# Side-chain swaps in a minibinder against a viral A-type inclusion protein

Target, a viral A-type inclusion protein from Hymenobacter (possibly one domain): MFTFRPSLLLAVGCAALVAACGSGPTEQQQVEAAEKAVLASHDTLMAQMGQLYDLRQKLQKSPGPDTVLAGRQRRNLLQADAAMMGWMHQYRKPADSVAAAAKLRYFAGQQQKIDSVGRLMRQNLDSAKLVLQLAAPSSNAPAQ

Starting 63-residue binder: MKVTEEELKRFLLELLKSGKVSEKLAAAVFSAFESVNEEIDEWELELLYGFFERQAKKAEAAQ

Predicted structure:
């Protein structure tokens, strides 16, 4: 035995077959994709910060008749800002010496965290737009 | 290493002068950091710089 000598020949062929059939990304490619996905999520949310800022300014300038609601919505937008800044405060690109499996776990965790920030930002963007619609001098008032 | 609020402002102003960030986005980022009342560090600046570089590249490619 070890009858591995014939199995080694088949193993070479099987390894080539497995490489062809298992032509998914290498471990390093998986790490790079996970990092890129986290950064893509971060960039998307960072690009929305101008809109959060704009909505906060509008709510302060034109709170409408329900100033308690407008004030609460402004606080909630600031909370979304704080969540984004908090994520940036704790995110660290792993050192090159870190094992690929540990990097993958790290990026998966960071992806969950940035996705949670994204949900908070989306919720507050949507509700702030609604509050501003309610604050506007409304054409929805029954005019007739 | 910690970054002061004035160093962050200078960093954002340089990006604004070079066209890598809009006035609104620079104001939004600065306002957000002010509101959390926490020190930022060089790693956060690196993350911000990377974002603005990628955004500038997207704007160039869209032309």
């Amino acid at each position: 035995m070890f009858t591995f000598r014939p199995s080694l020949l088949l193993a070479v062929g099987c390894a080539a077959l497995v490489a062809a059939c298992g032509s998914g990304p290498t471990e390093q490619q998986q790490v790079e994709a996970a990092e890129k996905a986290v950064l893509a999520s971060h960039d998307t949310l960072m690009a929305q910060m101008g809109q959060l800022y704009d909505l906060r300014q509008k709510l302060q300038k034109s709170p409408g008749p329900d100033t308690v609601l407008a004030g609460r919505q402004r606080r909630n937008l600031l909370q979304a800002d704080a969540a984004m800044m908090g994520w940036m405060h704790q995110y660290r690109k792993p050192a090159d010496s870190v094992a690929a499996a540990a990097k993958l776990r790290y990026f998966a965790g960071q992806q969950q965290k940035i996705d949670s920030v994204g949900r908070l930002m989306r919720q507050n963007l949507d509700s702030a737009k609604l509050v501003l619609q309610l604050a506007a001098p409304s054409s929805n008032a029954p005019a007739q | 290493m910690k970054v002061t609020e004035e160093e962050l402002k200078r960093f954002l102003l340089e990006l604004l002068k070079s066209g890598k960030v809009s006035e609104k986005l620079a104001a939004a980022v600065f306002s957000a950091f002010e509101s959390v009342n926490e020190e930022i560090d060089e790693w956060e600046l690196e993350l911000l710089y990377g974002f603005f570089e990628r955004q500038a590249k997207k704007a160039e490619a869209a032309q």

The site was largely helical. Binder helix 2 lay against target M49, G50, Y53 and M85. Helix 3 covered target H42, D43, M46, M88 and H89 and, with the loop preceding it, reached the target loop around R92. Nothing was measured at the bench: all structures and effects on binding came from computation.

## The H89 edge and the G50 patch

Binder swap E44Q was predicted to be tolerated. Like glutamate, glutamine packed on target M88 and H89, but it hydrogen-bonded to the M85 backbone instead of H89, which found a new partner in binder D41. The charge appeared dispensable, though the swap was not kept.

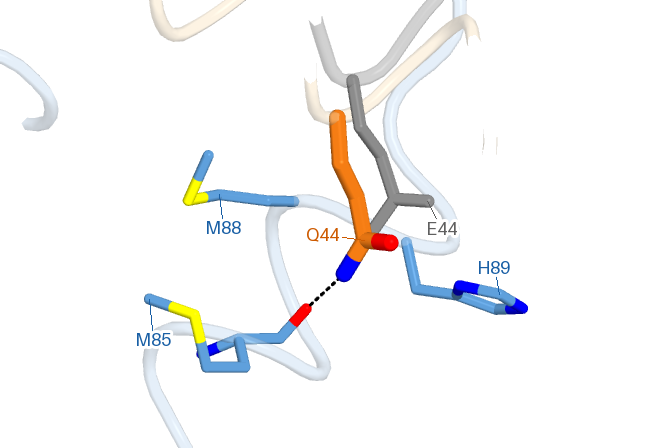
E44Q beside target M85, M88 and H89, with the old side chain gray, the new one orange and target residues blue. Here and below, any dashes link polar atoms that lie close in one sampled model; only those that persist from model to model count as bonds in the text.

Together, K24R, V29L and F51R were predicted to diminish binding sharply. The mutant could not be placed reliably on the target. Binder K24 had rested on target G50, V29 had grazed M46, and F51 had covered D43, M46 and A47. Exchanging that ring for a charge was a plausible cause, but it was not tested alone.

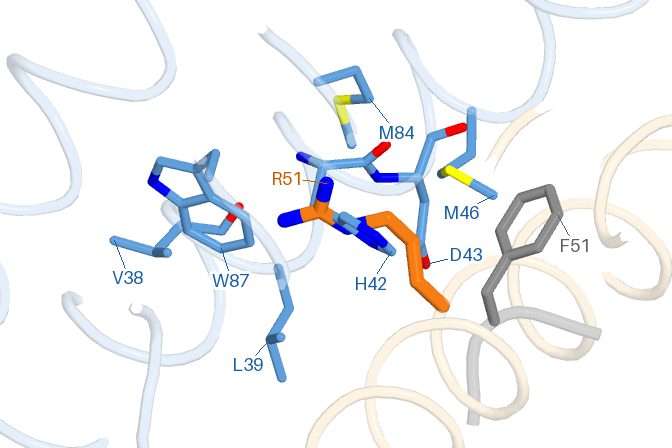
F51R laid onto the earlier pose, near target H42, D43 and M46.

K24S was predicted to boost binding, and the mutant became the best design so far. Serine kept the contact with target G50 and added a hydrogen bond to target D54. A short polar side chain probably suited this close approach, enough to offset packing lost by binder A32 and V36.

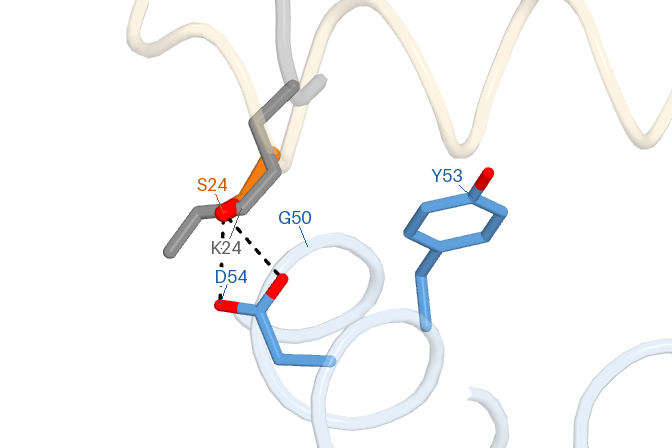
K24S with target G50, Y53 and D54.

The combination of S24R, E44W and L47F was predicted to be severely damaging. Binder R24 replaced the hydrogen bond to target D54 with a salt bridge. W44 added packing on M85 but lost the H89 hydrogen bond, and F47 extended to target L39 and W87. Elsewhere, binder D41 lost its salt bridge to R92. The three larger side chains may have disturbed the fit despite their added contacts.

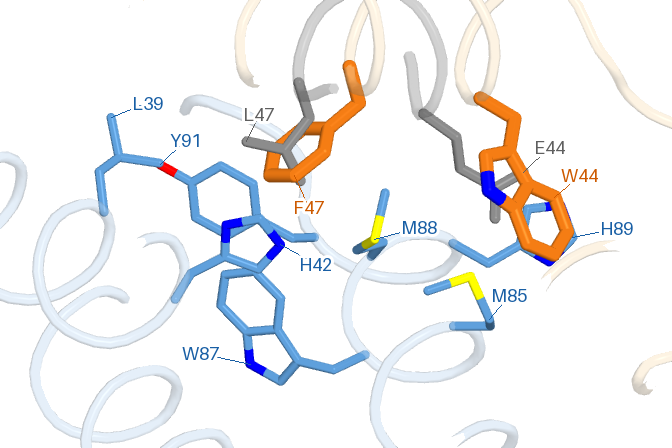
L47F and E44W among target H42, M85, W87, M88, H89 and Y91.

## The binder loop and its flanking helices

Pairing D41T with E53Q was predicted to be advantageous, and both swaps were carried forward. Binder T41 gave up the salt bridge to target R92 and packed on H89 and R92. Binder E38 gained a hydrogen bond to H89, and W43 spread onto Y91 and K93. Binder position 53 had no stable contact in either form. The loop may have settled more closely, but neither swap could be credited alone.

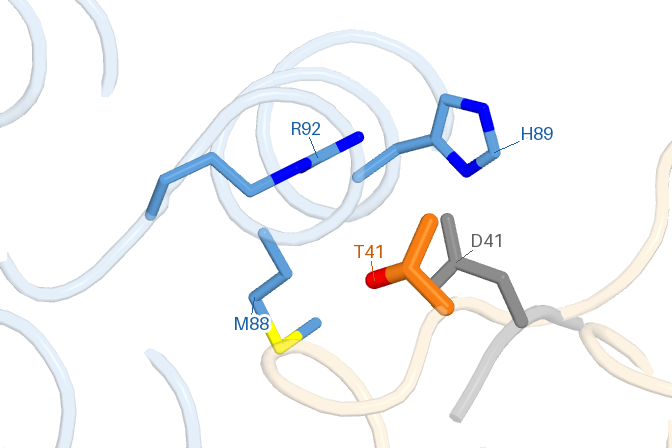
D41T near target M88, H89 and R92.

A27G, S31P and E44P together brought a steep predicted loss of binding. Binder G27 only skimmed target Y53, where alanine had packed, and P31 lost the faint contact serine had made there. P44 lost the H89 hydrogen bond and most of its packing, while binder E38 and T41 also let go of H89. Glycine and proline both tend to destabilize helices, which probably contributed.

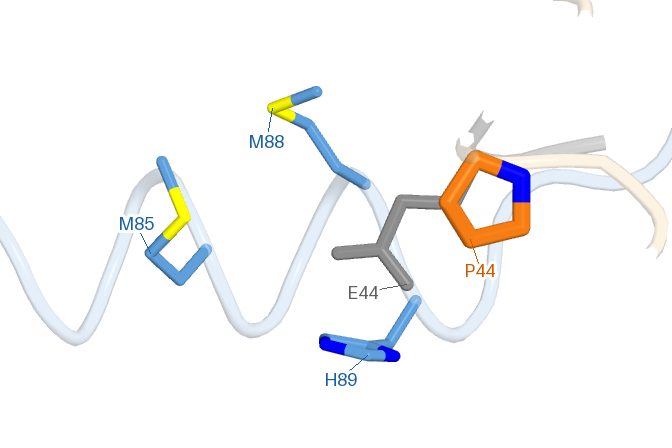
E44P with target M85, M88 and H89.

A mutant carrying E38D, E44D and F51Y was predicted to diminish binding. The shorter binder D38 no longer held target H89. D44 still hydrogen-bonded to H89 but left M88, and Y51 kept target D43 and M46 while losing A47. Binder contacts with the target loop also thinned. Reduced reach may have mattered, although the hydroxyl on Y51 was not ruled out.

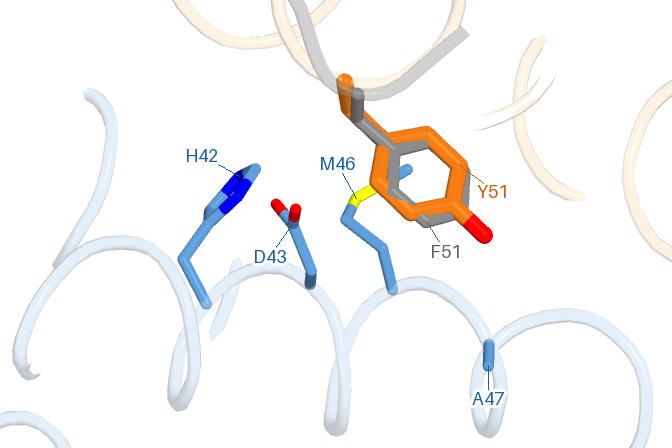
F51Y over target H42, D43, M46 and A47.

## The margins of the site

L25Y alone was predicted to be highly damaging. Binder L25 had lightly brushed target M46, M49 and G50, whereas tyrosine packed on G50. The contacts did not explain so large a loss; the ring may have been too bulky for the space.

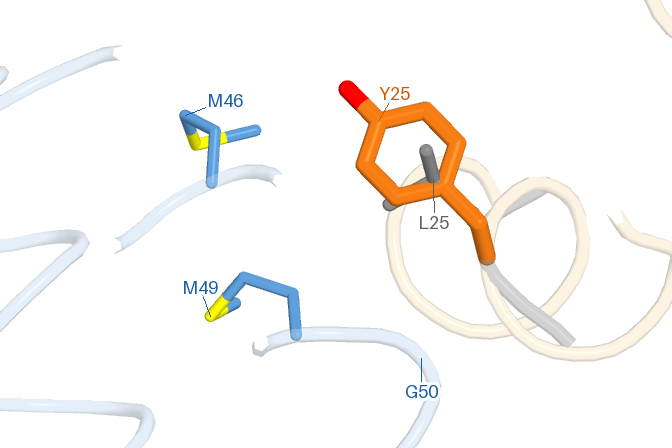
L25Y beside target M46, M49 and G50.

A27L left predicted binding essentially unchanged and was not adopted. Leucine packed on target Y53 as alanine had, suggesting room for a larger side chain but little to gain from it.

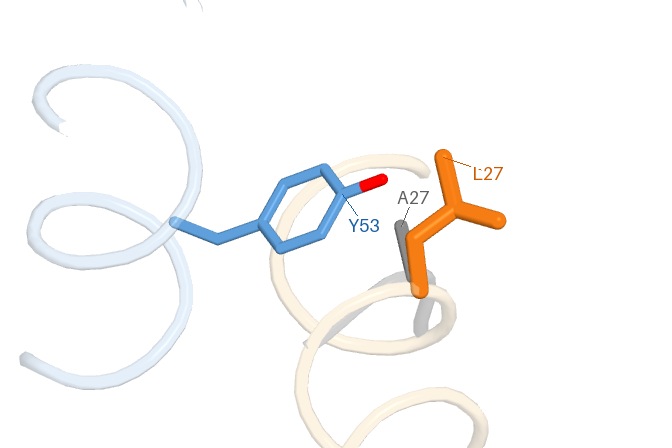
A27L against target Y53.

In the binder loop, E39L was likewise predicted to be tolerated and was not kept. Both side chains made only glancing contact with target H89, so their chemistry probably mattered little.

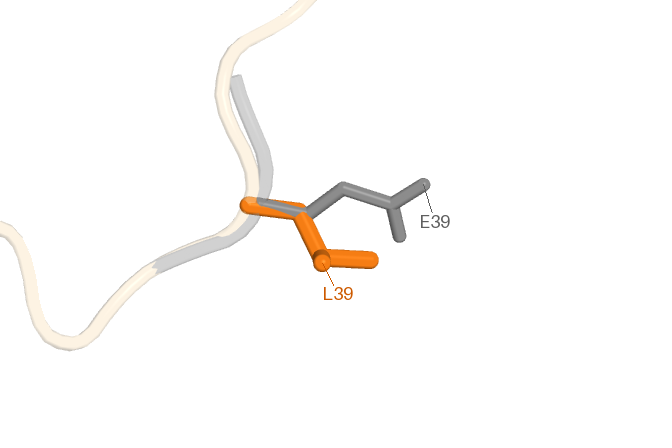
Binder swap E39L, with no target residue close enough to be drawn.

## The methionine-rich centre

L48P was predicted to diminish binding drastically. Binder L48 had packed between target M46 and M88, and the mutant had no dependable bound arrangement. Proline lacks the backbone NH needed for helical hydrogen bonding and probably distorted helix 3.

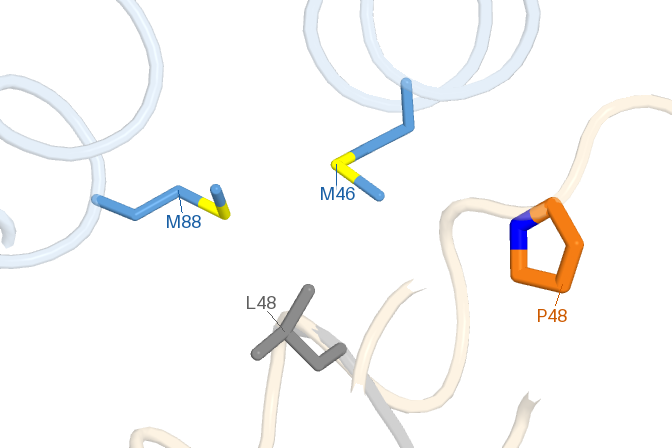
L48P laid onto the earlier pose, with target M46 and M88.

A large predicted loss also followed L47N. Leucine had packed on target H42, M88 and Y91, whereas asparagine hardly reached the first two and lost Y91. Binder T41 also left R92. A shorter, polar side chain seemed a poor match for this methionine and aromatic surface.

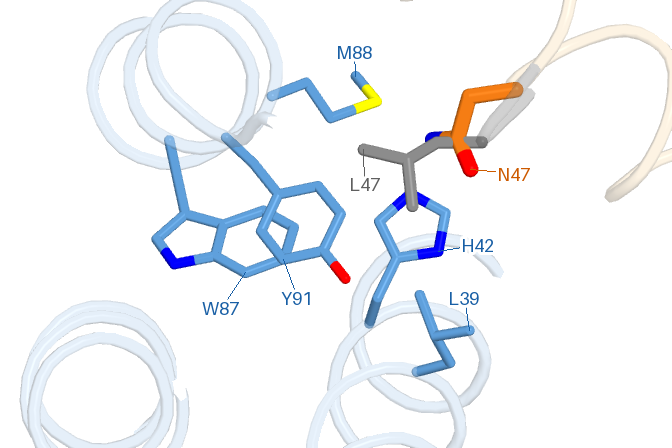
L47N among target H42, W87, M88 and Y91.

A28L was predicted to be damaging. Leucine retained alanine's contacts with target M49 and Y53 and reached M85, but binder A32 lost its own contact with M85. The added bulk may have pushed helix 2 outward.

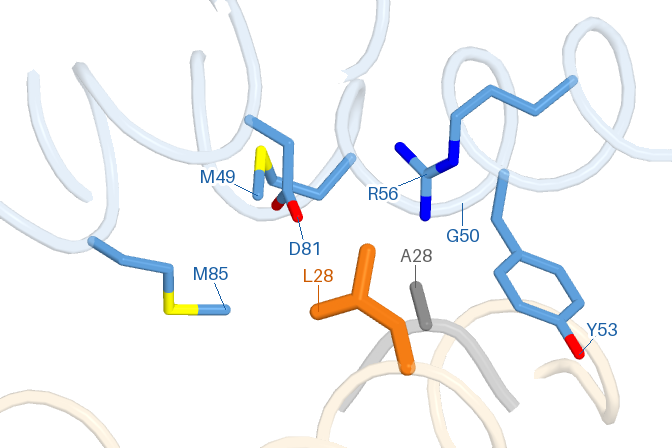
A28L near target M49, Y53 and M85.

L48V made no appreciable difference to predicted binding, and leucine was retained. Valine still packed on target M46 and M88, so a smaller aliphatic side chain appeared sufficient.

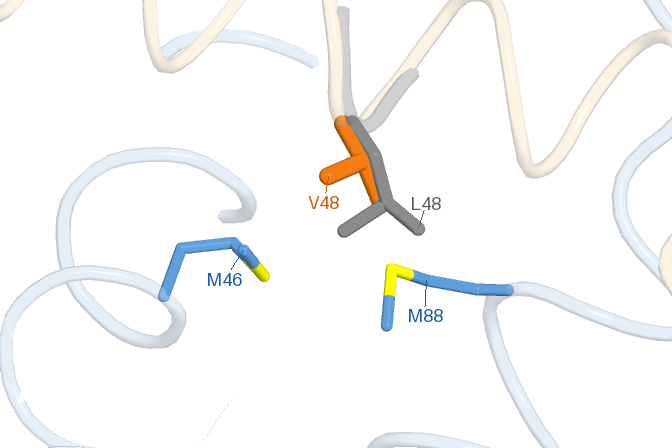
L48V between target M46 and M88.

## Polar contacts around the centre

Combining E38H, F51Q and R54K was predicted to be very damaging, and the mutant's placement became uncertain. The swaps altered three binder contacts at once: the E38 hydrogen bond to target H89, the F51 packing around M46, and the R54 salt bridge to target D43. Their shares could not be separated, although this result, like the one involving F51R, was consistent with a need for the ring.

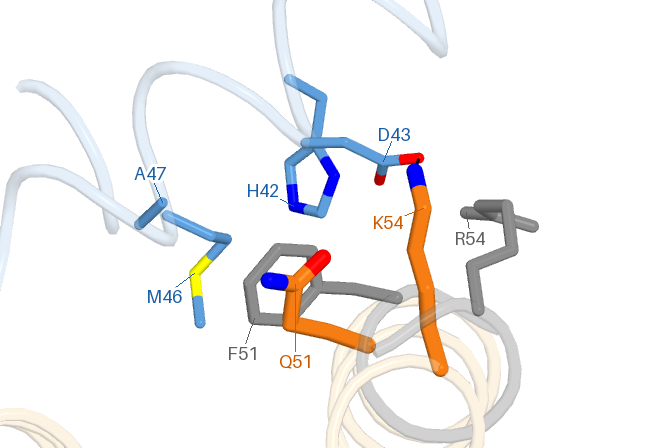
F51Q and R54K with target H42, D43, M46 and A47.

S31N, F33M and W43D were jointly predicted to boost binding, giving a new best design so far. Binder N31 packed on target Y53, which serine had only grazed. Binder F33 no longer had a persistent target contact, and M33 made none. Tryptophan had lain across target Y91, R92 and K93; the new binder D43 packed on R92 and hydrogen-bonded to the K93 backbone. An acid plausibly suited this basic loop, though its effect was not isolated.

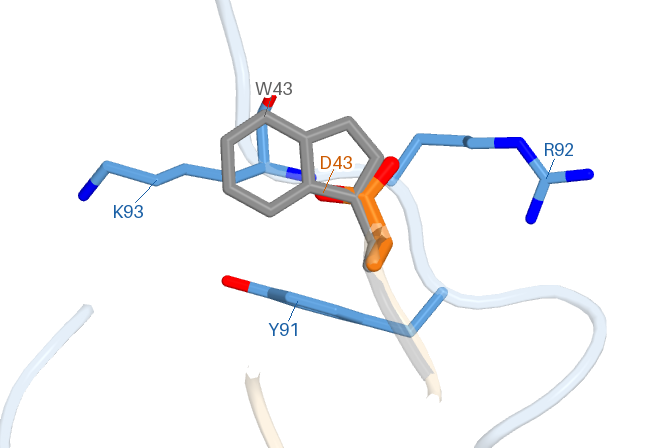
Binder swap W43D beside target Y91, R92 and K93.

Predicted binding fell steeply with binder swaps S24Y, A28F and D43V. Y24 gained target Y53 but lost the hydrogen bond to D54. F28 left Y53 and reached M46 and M85, while binder N31 also lost Y53. V43 packed on Y91 in place of R92 and K93. Crowding along helix 2, in line with A28L, and the lost hydrogen bonds were both possible causes.

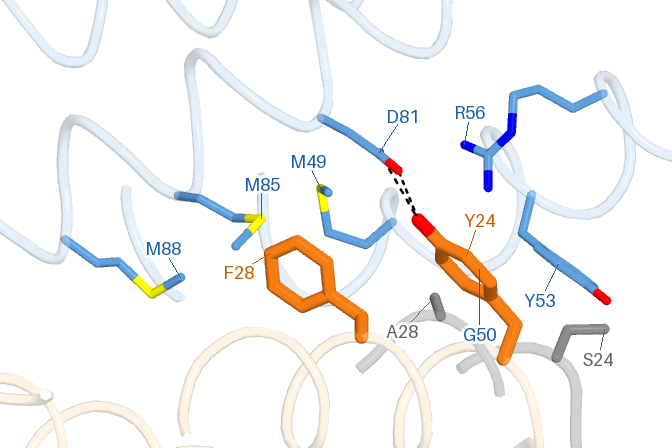
A28F and S24Y near target M49, G50, Y53 and M85.

The set E44Q, L47N and L48W was predicted to be strongly damaging. Binder Q44 packed on target M88 and H89 without the hydrogen bond, N47 made only marginal contacts, and W48 reached M85 instead of M46. Binder D43 traded its K93 hydrogen bond for a salt bridge to R92. The earlier single swaps pointed to L47N more than E44Q, while the effect of L48W remained unresolved.

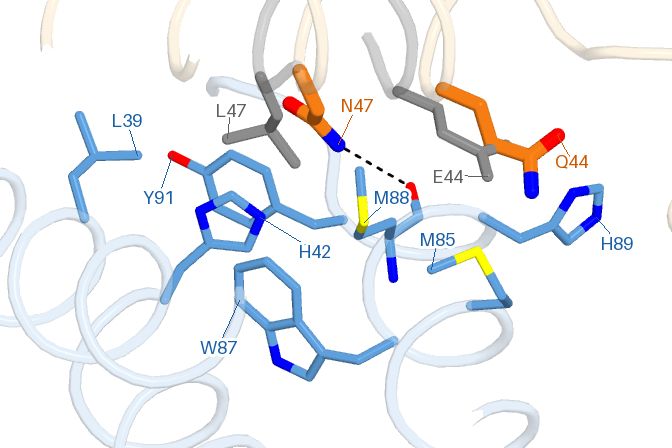
L47N and E44Q among target H42, M85, M88, H89 and Y91.

## The interface as a whole

The best design overall carried K24S, S31N, F33M, D41T, W43D and E53Q. It was predicted to bind far better than the starting design, with a confidently modelled interface.

Its sequence: MKVTEEELKRFLLELLKSGKVSESLAAAVFNAMESVNEEITEDELELLYGFFQRQAKKAEAAQ

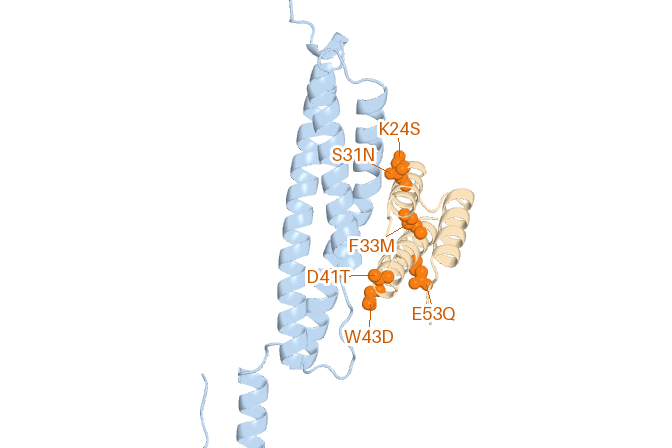
The whole complex, with the target pale blue, the binder pale orange and side chains that differ from the start as orange spheres.

The predictions favored a nonpolar centre on binder helix 3: leucine at 47 against target H42, M88 and Y91, and leucine or valine at 48 between M46 and M88. Phenylalanine at 51 belonged to this patch, though it was only ever replaced alongside other swaps. On helix 2, they favored serine at 24 for target D54 and alanine at 28 against M49 and Y53. Binder positions 27 and 39 accepted leucine without benefit.

Around that centre, the favored design placed binder E38, T41 and E44 at target H89, with glutamine tolerated at 44 in the starting design. Binder N31 met target Y53, binder D43 met R92 and K93, and binder R54 paired with target D43; none of these three was tested singly. The predictions argued against proline within the helices, asparagine at 47, and added bulk at 25 or 28, even where a larger side chain touched more of the target.